# Mutating a minibinder against a DUF1456 domain-containing protein

The target is a DUF1456 domain-containing protein from Planctobacterium marinum.

Target sequence: MLLNDIFRRLRFALSLDNKATIAVFKLVDHDLDEEYLMNMMKKEDESGFLPCRDKTLCLFLDGLIVKNRGKQEGGPAPGLMAGQRLSNNDILRKIKIAQSYQQEDMMKILQLANFKIGKSELSALFRKPDHRSYRACGDQLLRNFLQGMVKKHRPDARTS

Starting binder sequence: GLAEFLMRLAEEFVPANPGNEPISRERFLRELARSGYSEEEDRIAPELFRLILKNQFGVPLEQ

Computed backbone of the complex, before any changes:
């Protein structure tokens, strides 16, 4: 799954238009051109497509944390180091922080997308990577989580 | 494809570029010409490269 897809789905779930999205980047002192943003929203085979990079998605998620929780001394980190990758676990953790979701909220979100998860399996996603019980977040889990967010935040767009 | 080429080119040019000096347009066009992209891709590539440089690295392309 491309980071462009994750970014696009987050924007849709949270109803963030271009102006609001650019304002989120500004909260972490990043100036994002609207044309650059529109190019990241294109399909991979469209003329003018630009890939969303790990640093860019990280800045967006850290900006969402600032937007929803305010600036904190231990809040948004300086961003990714050179060569550092943003894992699906990192993405999920930053979403959880930004939205102030509890574990119960996370489970309900996944259930909205017909994805069942146990408490121990969910907790394993948030452990440090060197932990014995650490579980890598797969693309399917993250995709279903984002779909659950759409159903949670835009209920009129999805009827059962 | 074109976007990955331009990203890679920016990653090569920016560390080799002193300070915040504009990236050489002539050097960029020389590399683009060697890559054999279509006429349409060649037409859009300079603006895409400028946007990458500005938004990812905070440096300008020479005018």
């Amino acid at each position: 799954m491309l980071l462009n897809d994750i970014f696009r789905r987050l924007r849709f779930a949270l109803s963030l238009d271009n102006k609001a999205t650019i304002a989120v980047f500004k909260l972490v002192d990043h100036d994002l051109d609207e044309e650059y943003l529109m190019n990241m929203m294109k399909k991979e085979d469209e003329s003018g497509f630009l890939p969303c990079r790990d640093k860019t998605l990280c800045l967006f998620l850290d900006g969402l944390i600032v937007k929803n929780r305010g600036k904190q001394e231990g809040g948004p980190a300086p961003g990714l180091m050179a060569g550092q990758r943003l894992s699906n676990n990192d993405i999920l953790r930053k979403i959880k922080i930004a939205q102030s979701y509890q574990q119960e909220d996370m489970m309900k979100i996944l259930q909205l997308a017909n994805f069942k998860i146990g408490k121990s399996e969910l907790s394993a996603l948030f452990r440090k990577p060197d932990h014995r019980s650490y579980r890598a977040c797969g693309d399917q889990l993250l995709r279903n989580f984002l779909q659950g967010m759409v159903k949670k935040h835009r209920p009129d767009a999805r009827t059962s | 494809g074109l976007a990955e080429f331009l990203m890679r080119l920016a990653e090569e040019f920016v560390p080799a570029n002193p300070g915040n000096e504009p990236i050489s347009r002539e050097r960029f066009l020389r590399e683009l010409a060697r890559s054999g992209y279509s006429e349409e891709e060649d037409r859009i590539a300079p603006e895409l490269f400028r946007l990458i440089l500005k938004n990812q690295f905070g440096v300008p392309l020479e005018q």

Every structure and effect described here comes from computational prediction, and none has been measured.

## Variant 1: E40→I and L48→V

Mutating E40→I and L48→V in helix 3 of the starting binder decreases predicted affinity. In the parent, E40 only grazes target S47, while L48 rests against G48 and L50 in the same target loop. The variant cannot be placed reliably, so its contacts are unknown. A shorter, β-branched valine might fit this spot poorly, but either mutation could be responsible. The starting design remains the parent.

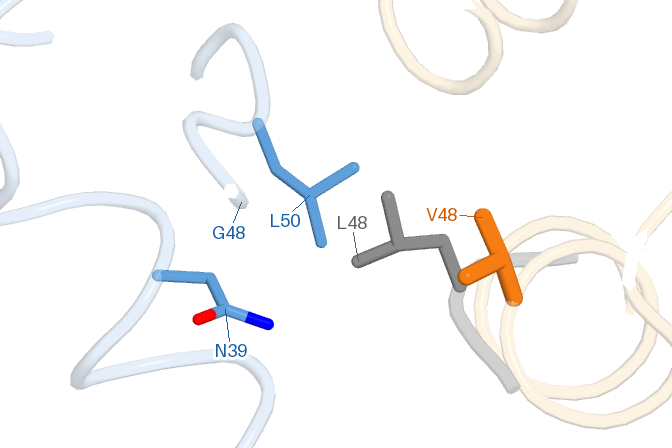
L48→V near target N39, G48 and L50, with the old side chain in gray, the new one in orange and target residues in blue. Throughout, dashed lines are the polar contacts of just the one model drawn; the description keeps to bonds found in a majority of the models.

## Variant 2: L51→D

Predicted affinity decreases sharply with L51→D, also in helix 3. The parent's leucine lies against target D33 and E35, both acidic, and the aspartate variant has no dependable docked position. A likely reason is that aspartate gives up nonpolar surface while bringing a negative charge close to theirs. L51 stays.

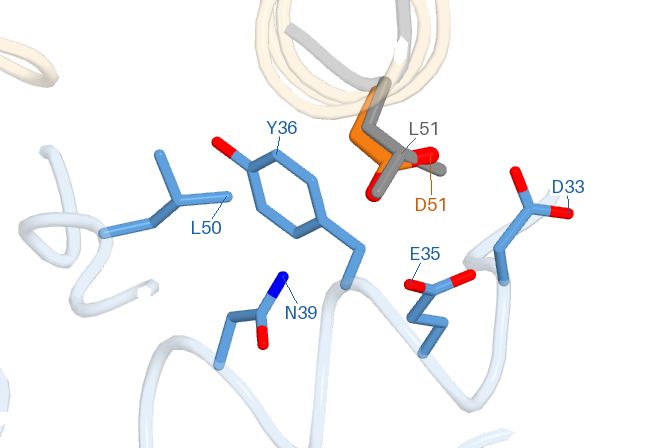
L51→D, overlaid on the parent's pose, with target D33, E35, Y36, N39 and L50.

## Variant 3: I44→H and L48→S

Together, I44→H and L48→S in helix 3 leave predicted affinity essentially unchanged. I44 brushes target S47 and G48, and histidine brushes only S47. Serine retains just a faint touch on target L50 where leucine packed against G48 and L50, and binder A3 also loses its contact with L50.

Leucine at 48 therefore seems dispensable, at least alongside H44, and lost bulk alone is an unconvincing explanation for variant 1. Neither mutation is carried forward.

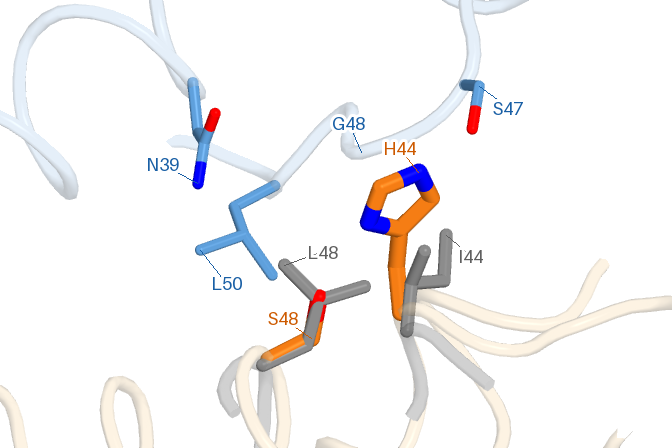
L48→S and I44→H beside target N39, S47, G48 and L50.

## Variant 4: N55→H

The mutation N55→H, late in helix 3, causes a large decrease in predicted affinity. In the parent, N55 hydrogen-bonds to the backbone of target D33 and to its side chain, makes a backbone hydrogen bond with target H30, and nestles against D33 and Y36. With histidine, the complex is too uncertain to interpret. Its ring can donate and accept hydrogen bonds, but probably not with the geometry of asparagine's compact amide. The parent keeps N55.

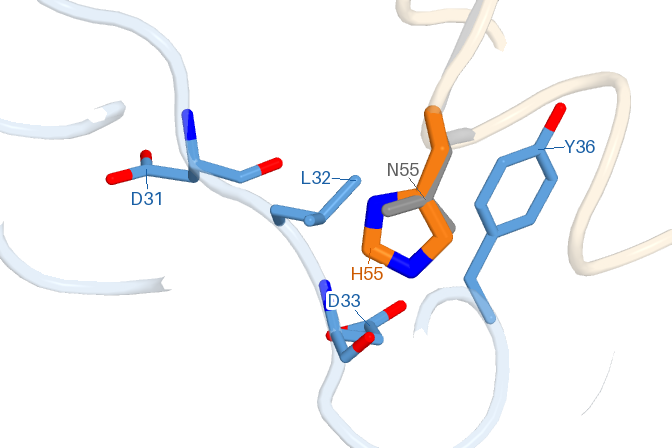
N55→H, superimposed on the parent's pose, with target D31, L32, D33 and Y36.

## Variant 5: M7→E

In helix 1, M7→E decreases predicted affinity greatly. Methionine lies against target P51 and R53, and no reliable binding mode emerges with glutamate. An acid beside an arginine may look attractive, but binder E11 already forms a salt bridge with R53. Position 7 more plausibly serves to cover the proline ring and the arginine's hydrocarbon stem, a job for which a carboxylate is poorly suited. The mutation is discarded.

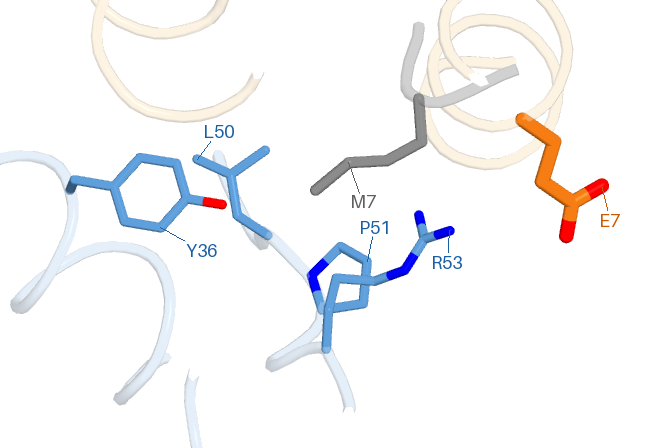
M7→E, placed on the parent's pose, with target Y36, L50, P51 and R53.

## Variant 6: M7→F

With M7→F, predicted affinity increases greatly. Phenylalanine contacts the same target residues as methionine, P51 and R53, while binder A3 loses its contact with target L50. The gain thus seems to come from a better fit to existing partners. An aromatic ring offers a broad, rigid face that can sit well against both proline and arginine, with less flexibility to lose on binding than methionine. This variant becomes the parent.

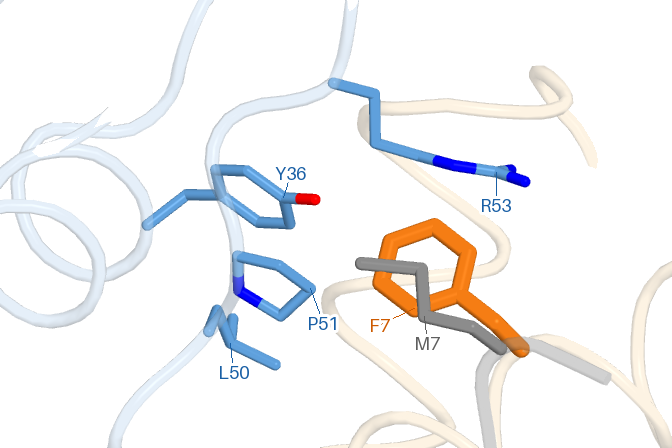
M7→F among target Y36, L50, P51 and R53.

## Variant 7: E40→M and I44→M

Predicted affinity holds about steady when E40→M and I44→M are made in helix 3. Position 40 goes from grazing target S47 to having no persistent partner. M44 settles against S47, where isoleucine only skimmed S47 and G48. These positions appear to lie at the rim of the interface, where a little extra packing counts for little. The parent is unchanged.

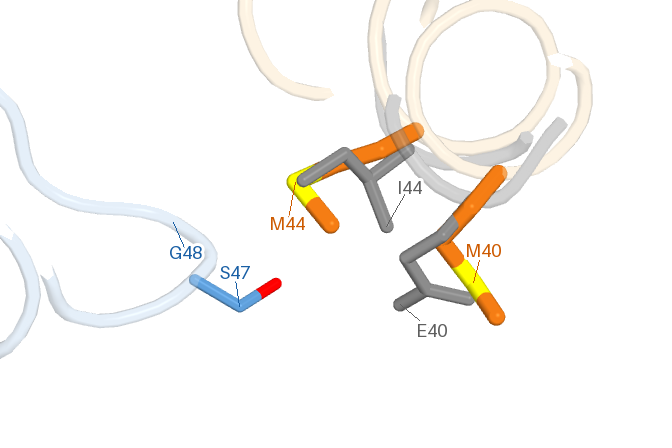
I44→M and E40→M with target S47 and G48.

## Variant 8: F7→I

A large decrease in predicted affinity follows F7→I. Isoleucine still touches target P51 but no longer reaches R53, and binder Q56 loses its hydrogen bond to target T56. Hydrophobicity alone is apparently not enough here: the site seems to reward a side chain that spans both P51 and R53, as methionine does and phenylalanine does to better effect. F7 is retained.

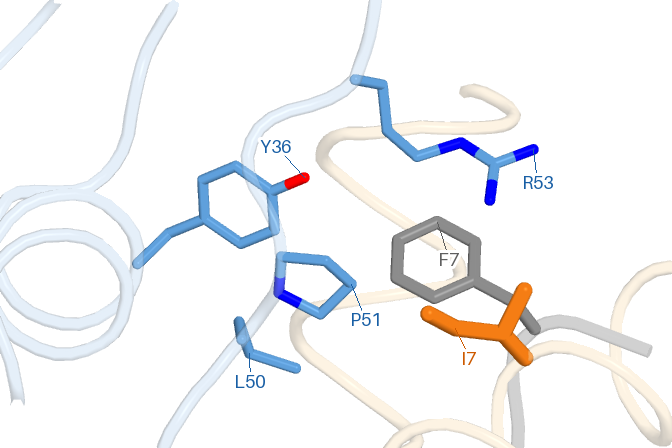
F7→I among target Y36, L50, P51 and R53.

## Variant 9: L51→V

Shortening the side chain with L51→V decreases predicted affinity steeply. In the current parent, L51 leans on target E35, whereas the valine variant's placement is unresolved. Valine adds no charge, so repulsion cannot be the common explanation for this result and that of L51→D. Both replacements may lack leucine's nonpolar reach, and both are less favorable in a helix. Leucine stays.

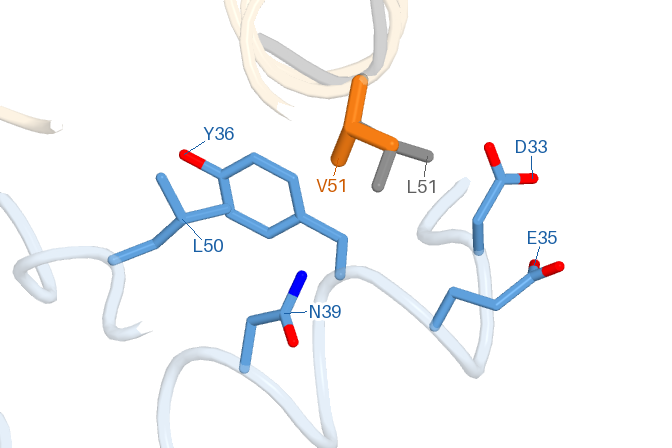
L51→V, overlaid on the parent's pose, with target D33, E35, Y36, N39 and L50.

## Variant 10: L48→Q and N55→K

Combining L48→Q with N55→K produces a large decrease in predicted affinity. The parent uses L48 against target G48 and L50, and N55 for its hydrogen bonds to target H30 and D33. The variant yields no trustworthy arrangement to compare.

Lysine could in principle pair with D33, but it is long and its side chain cannot accept a hydrogen bond. Since position 48 tolerated serine in variant 3 and position 55 did not tolerate histidine, N55→K is the likelier cause, though the pair does not prove it. Both are dropped.

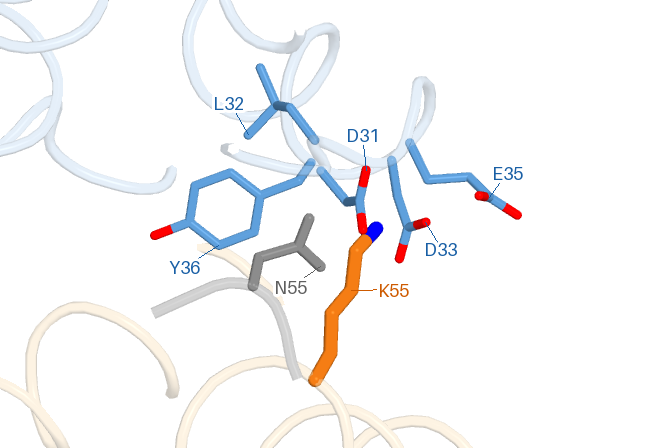
N55→K, superimposed on the parent's pose, with target D31, L32, D33, E35 and Y36.

## Variant 11: A3→L and E11→N

Predicted affinity decreases heavily with the helix 1 mutations A3→L and E11→N. In the parent, A3 sits against target P51 and E11 forms the salt bridge with target R53. How the variant would dock is unclear. Leucine may crowd a space that fits a methyl group, and neutral asparagine cannot make a salt bridge, but these effects cannot be separated here. The parent keeps A3 and E11.

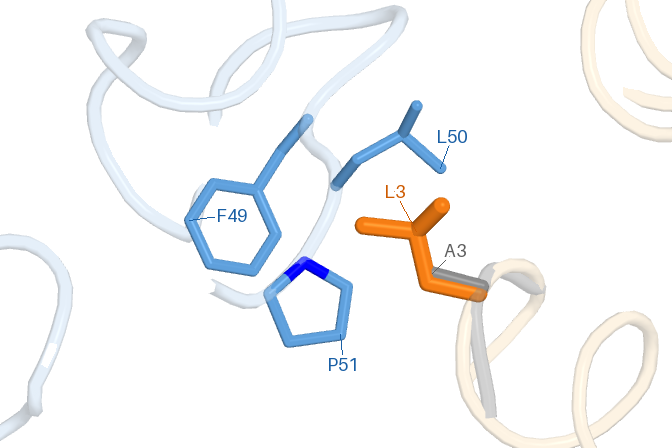
A3→L, placed on the parent's pose, with target F49, L50 and P51.

## Variant 12: N55→F

Substituting N55→F decreases predicted affinity by a wide margin. The asparagine's contacts with target H30, D33 and Y36 give way to a complex with no well-defined geometry. Phenylalanine might seem a natural neighbor for Y36, but its side chain makes no conventional hydrogen bonds and is probably too bulky for this polar site. It is not adopted.

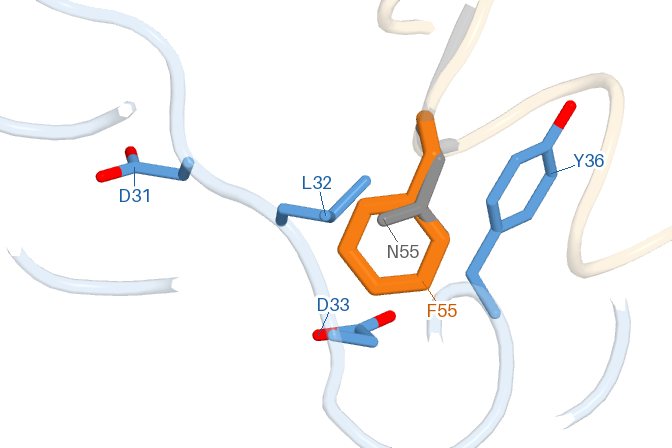
N55→F, overlaid on the parent's pose, with target D31, L32, D33 and Y36.

## Variant 13: A3→M and N55→Y

For A3→M with N55→Y, the decrease in predicted affinity is large. Both mutations enlarge small interface residues, with A3 facing target P51 and N55 facing target H30, D33 and Y36, and the variant's docking is uncertain. Tyrosine has a hydroxyl, but far from where asparagine holds its amide. Given the single mutations at 55, tyrosine could account for the loss, which leaves methionine's effect at 3 unknown. Neither is kept.

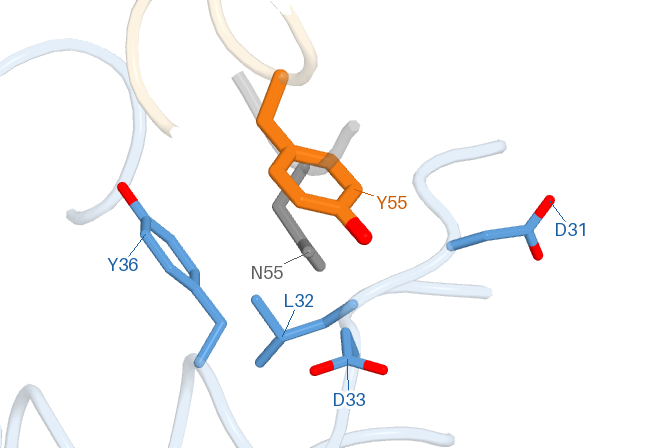
N55→Y near target D31, L32, D33 and Y36.

## Variant 14: L61→F

In the loop at the binder's C-terminus, L61→F increases predicted affinity. Neither leucine nor phenylalanine makes a lasting contact with the target, so the contacts do not explain the gain. An indirect effect on the binder's own packing is possible, but that is conjecture. This variant becomes the parent, carrying F7 and F61.

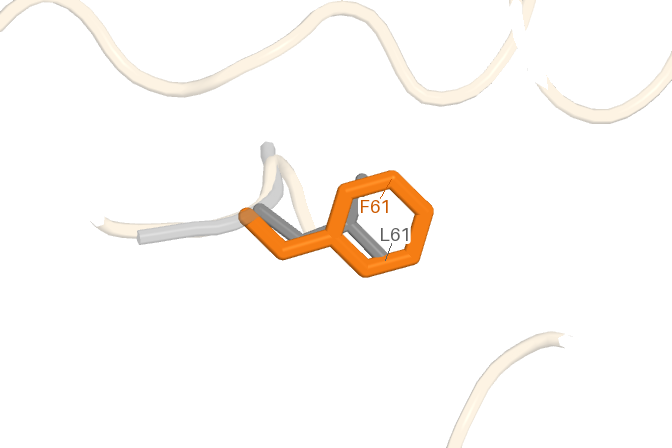
L61→F, with no target residue close enough to be drawn.

## Variant 15: Q56→R

At the end of helix 3, Q56→R brings a steep decrease in predicted affinity. Glutamine lies against target Y36 and hydrogen-bonds to target T56, while the arginine variant cannot be positioned with confidence. Arginine may be too long for the space, and its positive charge may be unwelcome near target R53 and K55. The parent is unchanged.

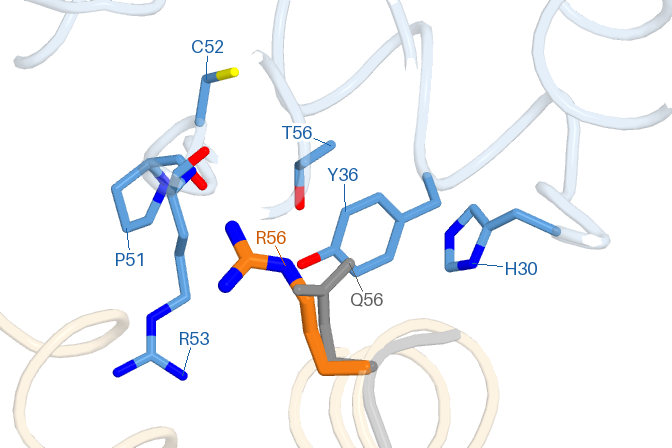
Q56→R, superimposed on the parent's pose, with target H30, Y36, P51, C52, R53 and T56.

## Variant 16: E47→N and Q56→H

Predicted affinity increases with E47→N and Q56→H in helix 3. The parent's E47 sits close to the like charge of target E35. Asparagine replaces that pairing with a hydrogen bond, and binder R50 gains a salt bridge to E35. H56 trades glutamine's contacts with target Y36 and T56 for packing against target R53 and K55, with a backbone hydrogen bond to K55. Binder N55 loses a contact with target L32.

Relief of repulsion at 47 is a plausible contributor. So is histidine, which is shorter than arginine and mostly neutral, and may therefore suit basic neighbors better. Neither mutation is tested alone, so the credit belongs to the pair, and both are carried forward.

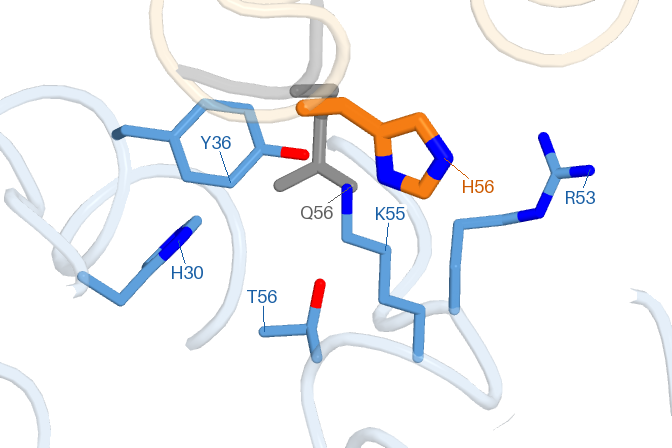
Q56→H with target H30, Y36, R53, K55 and T56.

## The final design

Variant 16 is the best design overall. It combines M7→F, E47→N, Q56→H and L61→F, and it has a confidently modelled interface and much higher predicted affinity than the start.

Final binder sequence: GLAEFLFRLAEEFVPANPGNEPISRERFLRELARSGYSEEEDRIAPNLFRLILKNHFGVPFEQ

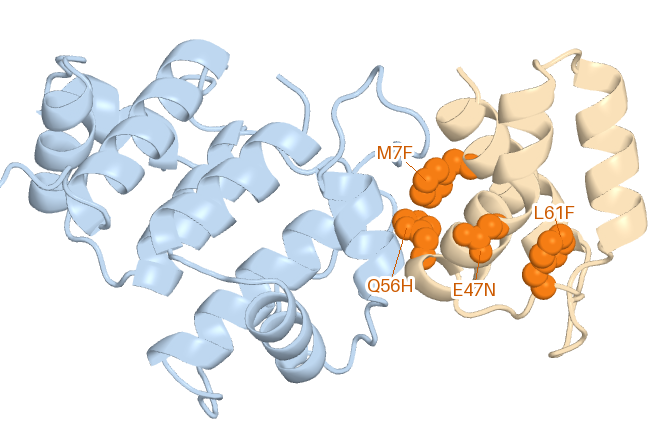
The whole final complex, with the target in pale blue, the binder in pale orange and side chains that differ from the start as orange spheres.

## What this target wants from a binder

Along the target loop from F49 to R53, the predictions favor a broad aromatic side chain at binder position 7, covering P51 and R53. Isoleucine and glutamate both fare badly there. In the final model, binder A3, L48 and I52 share contact with target L50, and E11 pairs with target R53. Keeping position 3 small and position 11 acidic is prudent, although both are mutated only in pairs.

Around target H30 to Y36, the predictions favor asparagine at binder position 55, and every larger replacement tried comes with a large loss. They also favor leucine at 51 over valine or aspartate. Binder K54 and R50 complement target D33 and E35, and added negative charge near this acidic patch is best avoided. Neutral, polar N47 is favored together with H56, whereas arginine at 56 is strongly disfavored.

Binder positions 40 and 44 look comparatively permissive, and 48 can accept serine, though the I40 and V48 combination is one to avoid. Phenylalanine at 61 is favored for reasons the interface does not reveal. The clearest predicted requirements remain an aromatic face at 7, leucine's reach at 51 and a compact hydrogen-bonding amide at 55.